The target was a DUF7053 domain-containing protein from Sordariomycetes, and the binder was a 76-residue helical minibinder.

Target sequence: MGFLETSFPLSHKHAIPAGVDKATAIAKLHDHIYIIDCGPYVTSRTPQPSPAWDSYDKPKGVTFASEKVDVHEVRNKYENPIMGSDIKSTYYFIDTTEGVFIRVHSPMGTVIESIFTVKEKSDGSLELCHELQGRCNKALAGICKKDADKNYEMLVGIIAQKMVA

Starting binder sequence: IDYTPAGVAALFLIELYEELGEYDKAKEVRQFYAKNKDKAILIAYYEKIAKELGENPALDEARQFFEMLIERMKQQ

The site on the target combined several elements. Gly2, Phe3 and Leu4 lay in a loop at the start of the chain, Pro81 to Gly84 in a second loop and Met108 in a third. Pro107 and Asn137 sat in strands, and Lys138, Ala139, Leu140, Ile143 and Lys146 in a helix. The surface was largely greasy, with two lysines on the helix.

The starting binder met it with the loop before helix 1, one face of helix 1 and one face of helix 4. Helices 2 and 3 made no steady contact. Each mutant was built on the incumbent, the best design up to that point. Structures and binding outcomes alike were computed from predicted complexes; nothing here was measured.

## Mutant 1: positions 11, 15 and 61

With Leu11 to Met, Glu15 to Asp and Glu61 to Val, the binder was predicted to hold the target just as firmly. In the incumbent, the Glu15 side chain hydrogen-bonded to the backbone of the target's Ala139. Asp15 packed on the target's Lys138 instead and formed a salt bridge with it. Met11 only grazed Ala139, where Leu11 had packed, and Val61 lost a slight touch on Phe3. The new salt bridge may have offset the losses, but the three edits were not separated. None was kept.

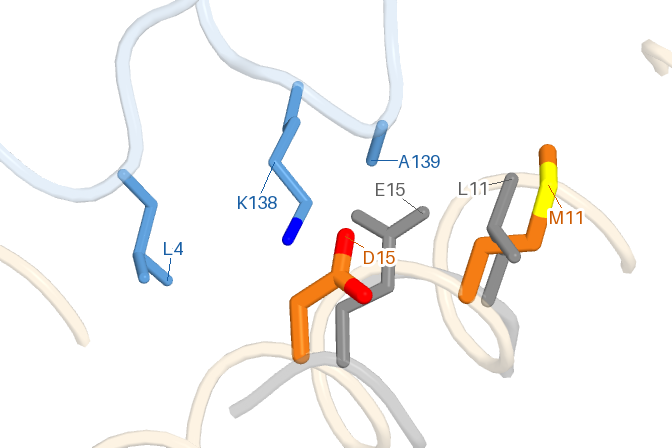
Close-up of Glu15 to Asp and Leu11 to Met beside the target's Leu4, Lys138 and Ala139, with the old side chains in gray, the new ones in orange and the target in blue. These views use one predicted model apiece and draw its polar contacts as dashes; the description keeps to bonds found in a majority of the models.

## Mutant 2: position 15

The Glu15 to Arg variant's affinity probably sank below that of the incumbent. Glu15, on helix 1, had bonded to the backbone of the target's Ala139. With Arg there, the prediction no longer settled on a reliable placement of the binder, so no new contacts can be read. The target's Lys138 is close by, and two positive charges near each other may have been unfavorable. Glu15 stayed.

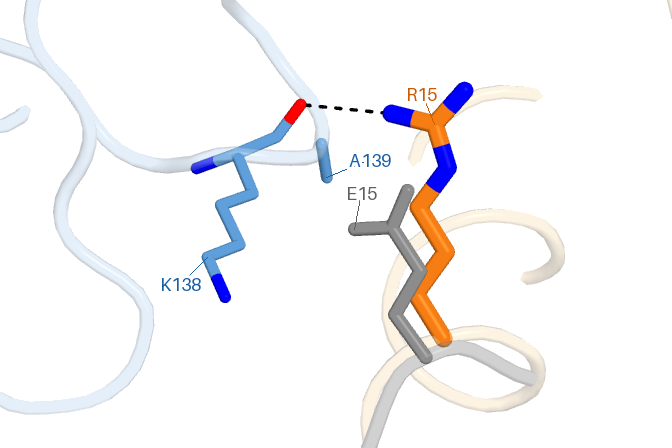
Close-up of Glu15 to Arg beside the target's Lys138 and Ala139.

## Mutant 3: positions 12, 61 and 72

The combined Phe12 to Leu, Glu61 to Ile and Arg72 to Tyr mutation was predicted to compromise affinity for the target. Phe12 had packed on the target's Phe3, Leu4, Asn137 and Ala139, while the Arg72 side chain bonded to the backbone of Ile82 and packed on it. Glu61 had barely reached Phe3. The modelled pose became uncertain. Losing the charged Arg72 may have contributed, but the edits came together and the blame cannot be assigned. All three were dropped.

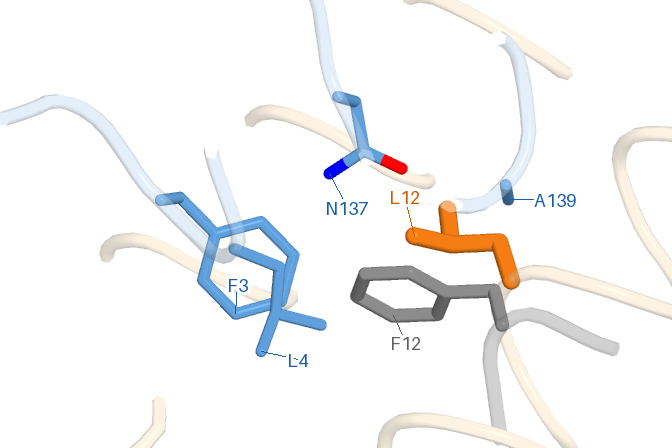
Close-up of Phe12 to Leu beside the target's Phe3, Leu4, Asn137 and Ala139.

## Mutant 4: positions 61 and 65

The sequence containing Glu61 to Gln and Phe65 to His was predicted to bind the target more loosely. Phe65, on helix 4, had packed on the target's Met108, Asn137 and Leu140; Glu61 had only a light touch on Phe3. The mutant had no dependable predicted pose. His is more polar than Phe and probably suited the greasy Met108 and Leu140 less well, though the Gln edit was not tested apart from it. The incumbent was unchanged.

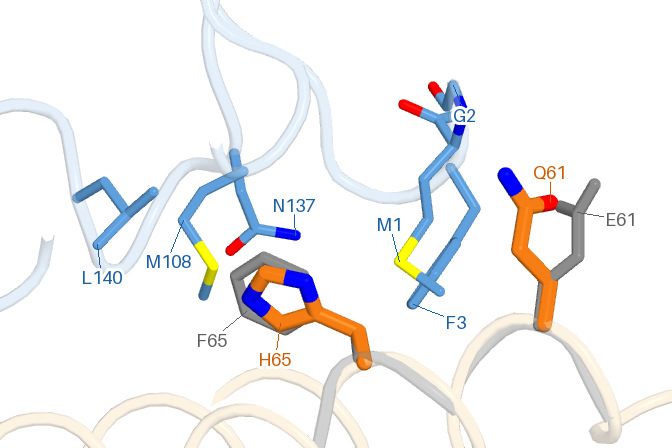
Close-up of Phe65 to His and Glu61 to Gln, with the variant laid onto the earlier design's pose, beside the target's Met1, Gly2, Phe3, Met108, Asn137 and Leu140.

## Mutant 5: positions 62 and 65

The complex between the target and the Ala62 to Lys, Phe65 to Thr variant was predicted to bind less tightly than the incumbent. Ala62 had packed on the target's Phe3, and Phe65 on Met108, Asn137 and Leu140. Again the model could not place the binder with confidence. Thr is smaller and more polar than Phe, so it probably filled the greasy contact poorly; how much Lys62 added is unknown. Both edits were discarded.

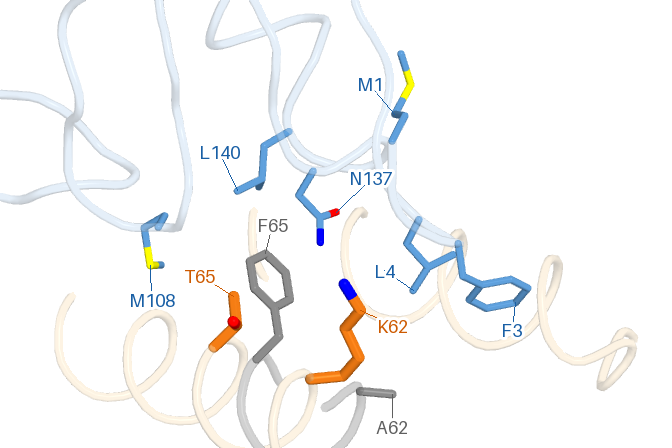
Close-up of Phe65 to Thr and Ala62 to Lys beside the target's Met1, Phe3, Leu4, Met108, Asn137 and Leu140.

## Mutant 6: position 62

With Ala62 to Asn, the binder was predicted to hold the target just as firmly. Ala62 had packed on the target's Phe3; Asn62 made only passing contact with Met1 and Leu4. Elsewhere, the Arg72 side chain gained a hydrogen bond to the backbone of the target's Met83. That gain may have balanced the weaker packing. Ala62 remained in the incumbent.

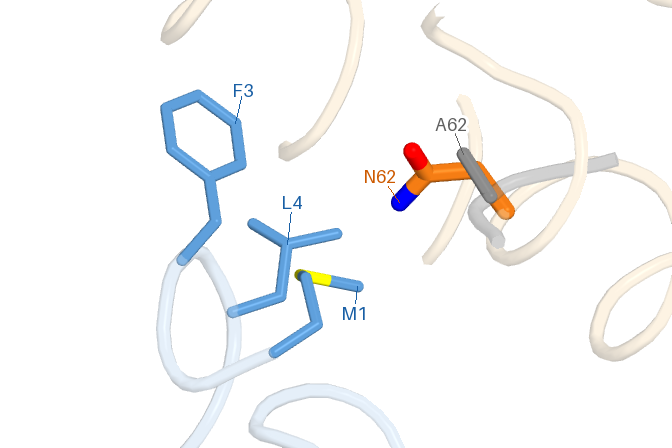
Close-up of Ala62 to Asn beside the target's Met1, Phe3 and Leu4.

## Mutant 7: position 15

The Glu15 to Leu variant's affinity probably rose above that of the incumbent. Glu15's hydrogen bond to the Ala139 backbone was lost, and Leu15 packed on the target's Lys138 and Ala139 instead. Neighboring Leu16 lost its packing on Leu4. A greasy side chain against Ala139 and the carbon chain of Lys138 was probably worth more than the single polar contact. Leu15 was carried forward.

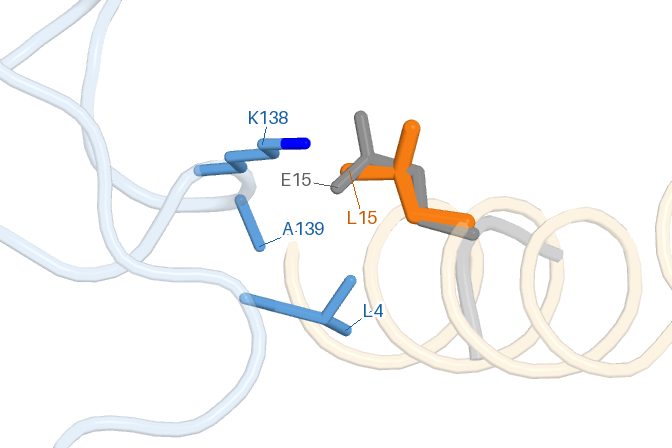
Close-up of Glu15 to Leu beside the target's Leu4, Lys138 and Ala139.

## Mutant 8: position 3

The Tyr3 to Asn mutation was predicted to spare affinity for the target. Tyr3, in the loop before helix 1, had packed on the target's Gly142 and Ile143. Asn3 kept the contact with Ile143 but lost the one with Gly142. The aromatic ring therefore seemed to contribute little that the smaller polar side chain could not replace. Tyr3 was retained.

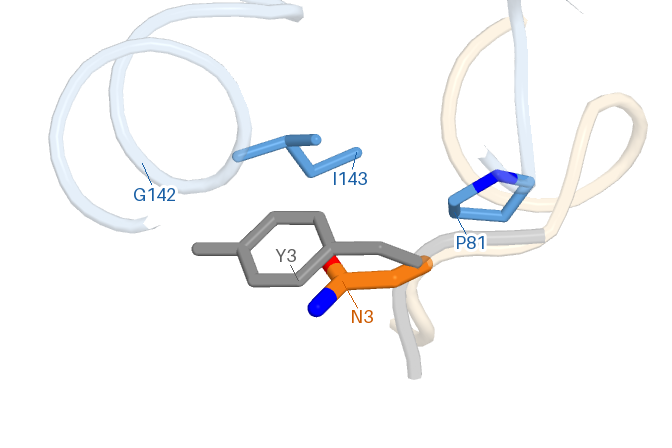
Close-up of Tyr3 to Asn beside the target's Pro81, Gly142 and Ile143.

## Mutant 9: position 3

The sequence containing Tyr3 to Glu was predicted to bind the target more tightly. Like Asn, Glu3 packed on the target's Ile143 and gave up Gly142, but it also formed a salt bridge with Lys146. As Asn at this position had only matched Tyr, the paired opposite charges are the likeliest source of the gain. Glu3 joined Leu15 in the incumbent.

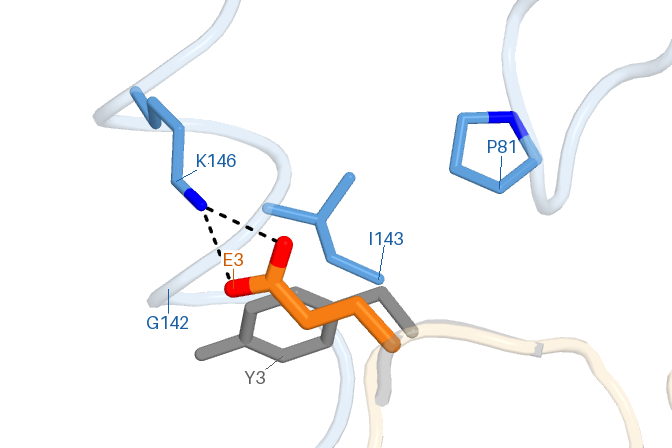
Close-up of Tyr3 to Glu beside the target's Pro81, Gly142, Ile143 and Lys146.

## Mutant 10: position 15

The complex between the target and the Leu15 to Gly variant was predicted to bind far less tightly than the incumbent. Leu15 had packed on the target's Lys138 and Ala139. Gly has no side chain to do this, and the predicted pose was no longer trustworthy. Gly also tends to loosen a helix, which may have added to the loss. Leu15 stayed.

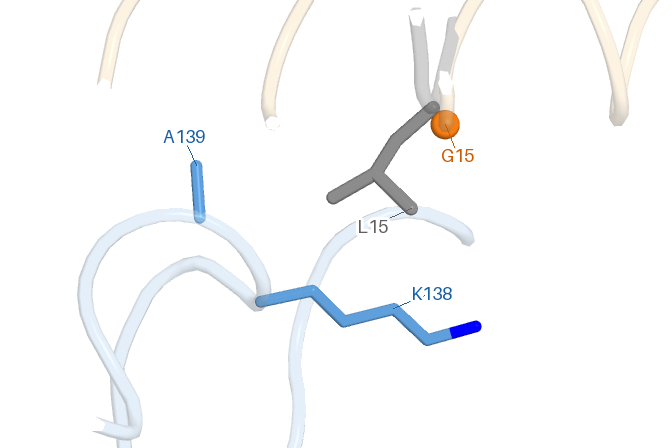
Close-up of Leu15 to Gly beside the target's Lys138 and Ala139.

## Mutant 11: positions 3 and 16

With Glu3 to Ser and Leu16 to Phe, the binder was predicted to hold the target less firmly. Ser3 still packed on the target's Ile143 but lost the salt bridge with Lys146. Phe16 packed on Phe3, just as Leu16 had. The missing charge pair is the clearest change and a plausible cause, although the larger Phe16 may have mattered too. Neither edit was kept.

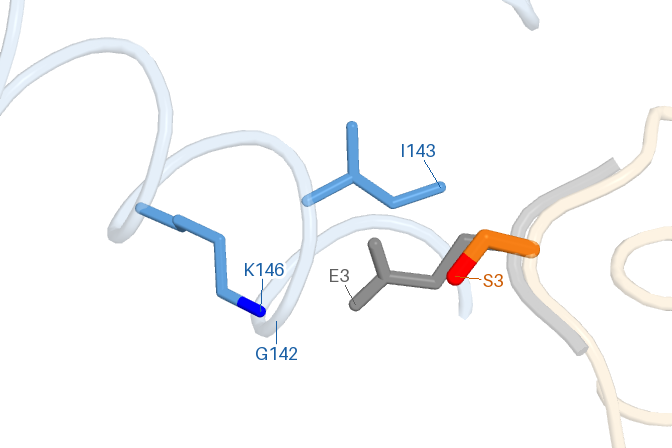
Close-up of Glu3 to Ser beside the target's Gly142, Ile143 and Lys146.

## Mutant 12: position 16

The Leu16 to Ile variant's affinity probably sank below that of the incumbent. Leu16 had packed on the target's Phe3, whereas Ile16 only brushed Phe3 and Leu4. Leu15 gained packing on Leu4 and Glu19 on Phe3, yet these did not rescue the prediction. The weaker contact at position 16 may be the reason. Leu16 was restored.

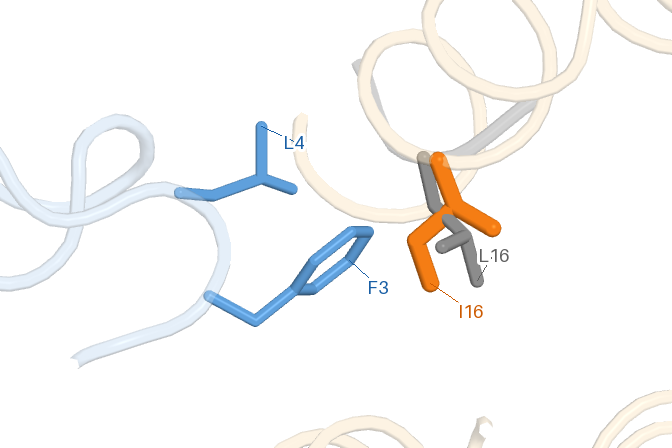
Close-up of Leu16 to Ile beside the target's Phe3 and Leu4.

## Mutant 13: positions 12 and 66

The combined Phe12 to His and Phe66 to Leu mutation was predicted to boost affinity for the target. Phe12's broad packing on the target's Phe3, Leu4, Asn137 and Ala139 gave way to a hydrogen bond between His12 and Asn137. Residue 66 made no steady contact before or after. Val8, Leu16 and Glu19 gained packing on Leu140, Leu4 and Phe3 respectively, while Ala62 lost Phe3 and Arg72 lost its packing on Ile82. The polar His may have suited Asn137, but the credit is shared. Both edits were carried forward.

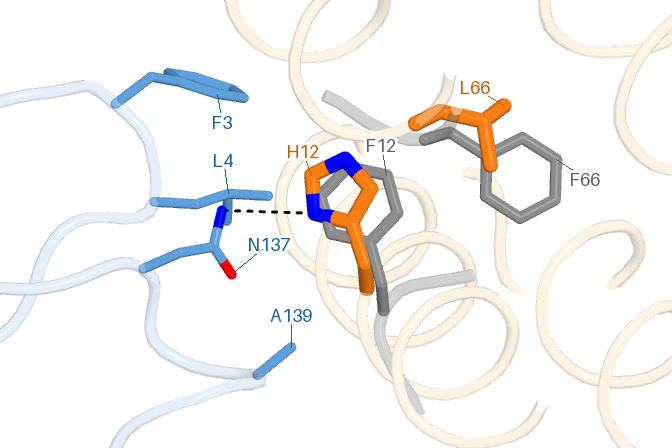
Close-up of Phe12 to His, from the variant also carrying Phe66 to Leu, beside the target's Phe3, Leu4, Asn137 and Ala139.

## Mutant 14: positions 16, 40 and 68

The sequence containing Leu16 to Ala, Ala40 to Pro and Met68 to Gln was predicted to bind the target more tightly. Ala16 kept its packing on the target's Phe3 but lost Leu4, which Leu15 took up. Ala62 regained Phe3. Gln68 packed on Met108 as Met68 had, and residue 40 stayed clear of the target. The smaller Ala16 may have left room for its neighbors, but the contacts do not show which edit helped. All three were kept.

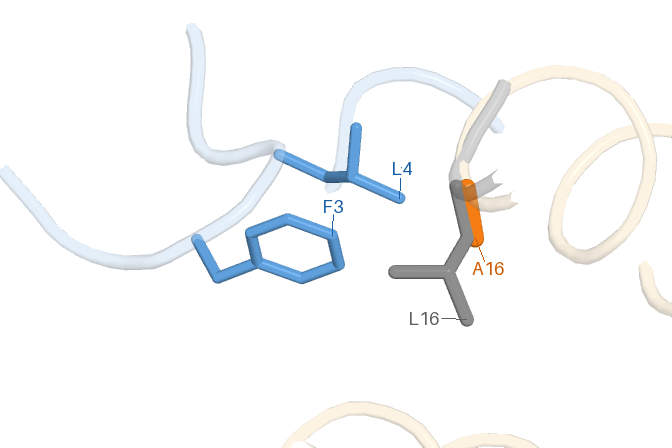
Close-up of Leu16 to Ala beside the target's Phe3 and Leu4.

## Mutant 15: positions 3, 4 and 12

The complex between the target and the Glu3 to Asn, Thr4 to Ser, His12 to Phe variant was predicted to bind less tightly than the incumbent. Asn3 held Ile143 but lost the salt bridge with the target's Lys146. Ser4 brushed Ile82 as Thr4 had. In this incumbent His12 only grazed Leu4, Asn137 and Ala139; Phe12 packed on Phe3, Leu4 and Asn137, while Glu19 lost Phe3. More packing at position 12 did not compensate, and the lost charge pair is a likely contributor. All three edits were dropped.

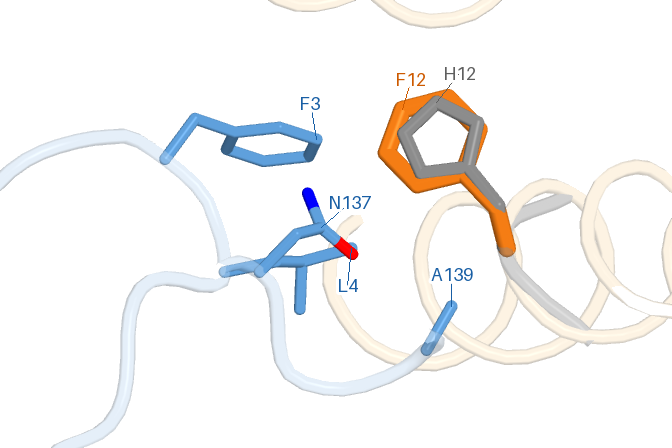
Close-up of His12 to Phe beside the target's Phe3, Leu4, Asn137 and Ala139.

## Mutant 16: position 19

With Glu19 to Ile, the binder was predicted to hold the target far less firmly. Glu19, near the end of helix 1, had packed on the target's Phe3. With Ile the modelled placement became unreliable. One packing contact does not explain so large a drop, and the cause remains open. Glu19 stayed.

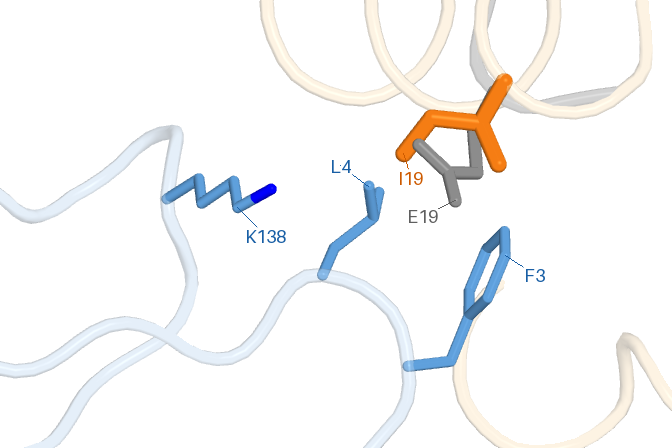
Close-up of Glu19 to Ile, with the variant laid onto the earlier design's pose, beside the target's Phe3, Leu4 and Lys138.

## The best design

The incumbent from mutant 14 remained the best overall. It carried Glu3, His12, Leu15, Ala16, Pro40, Leu66 and Gln68, and was predicted to bind far more tightly than the starting design, with a confidently modelled interface.

Final binder sequence: IDETPAGVAALHLILAYEELGEYDKAKEVRQFYAKNKDKPILIAYYEKIAKELGENPALDEARQFLEQLIERMKQQ

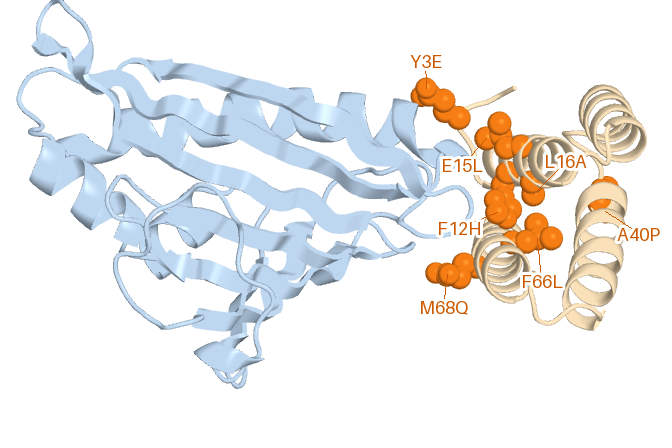
The whole final complex, with the target in pale blue, the binder in pale orange and the side chains that differ from the start as orange spheres.

## What this target wants from a binder

The predictions favored a greasy helix 1 face with charge at its edges. Position 15 gave the clearest lesson: Leu, against the target's Lys138 and Ala139, beat Glu, while Arg and Gly were worse. Position 3 favored a negative charge that could reach Lys146. Asn merely matched Tyr there, and both mutants that removed Glu3 lost ground, though each carried other edits.

Position 16 needed a side chain that packed on Phe3 without crowding. Ile was worse on its own; Ala appeared in a better design, but alongside two other edits. His at position 12 was also favored only in company. Glu19 is best left alone, since Ile there was predicted to be very costly.

On helix 4, Phe65 is worth keeping against Met108, Asn137 and Leu140: both mutants with a more polar residue there fell, each with a second edit. Position 62 tolerated Asn as well as Ala. Arg72 is also worth keeping for its side-chain bonds to the backbone of the Ile82 and Met83 loop, although its only replacement was tested in a group.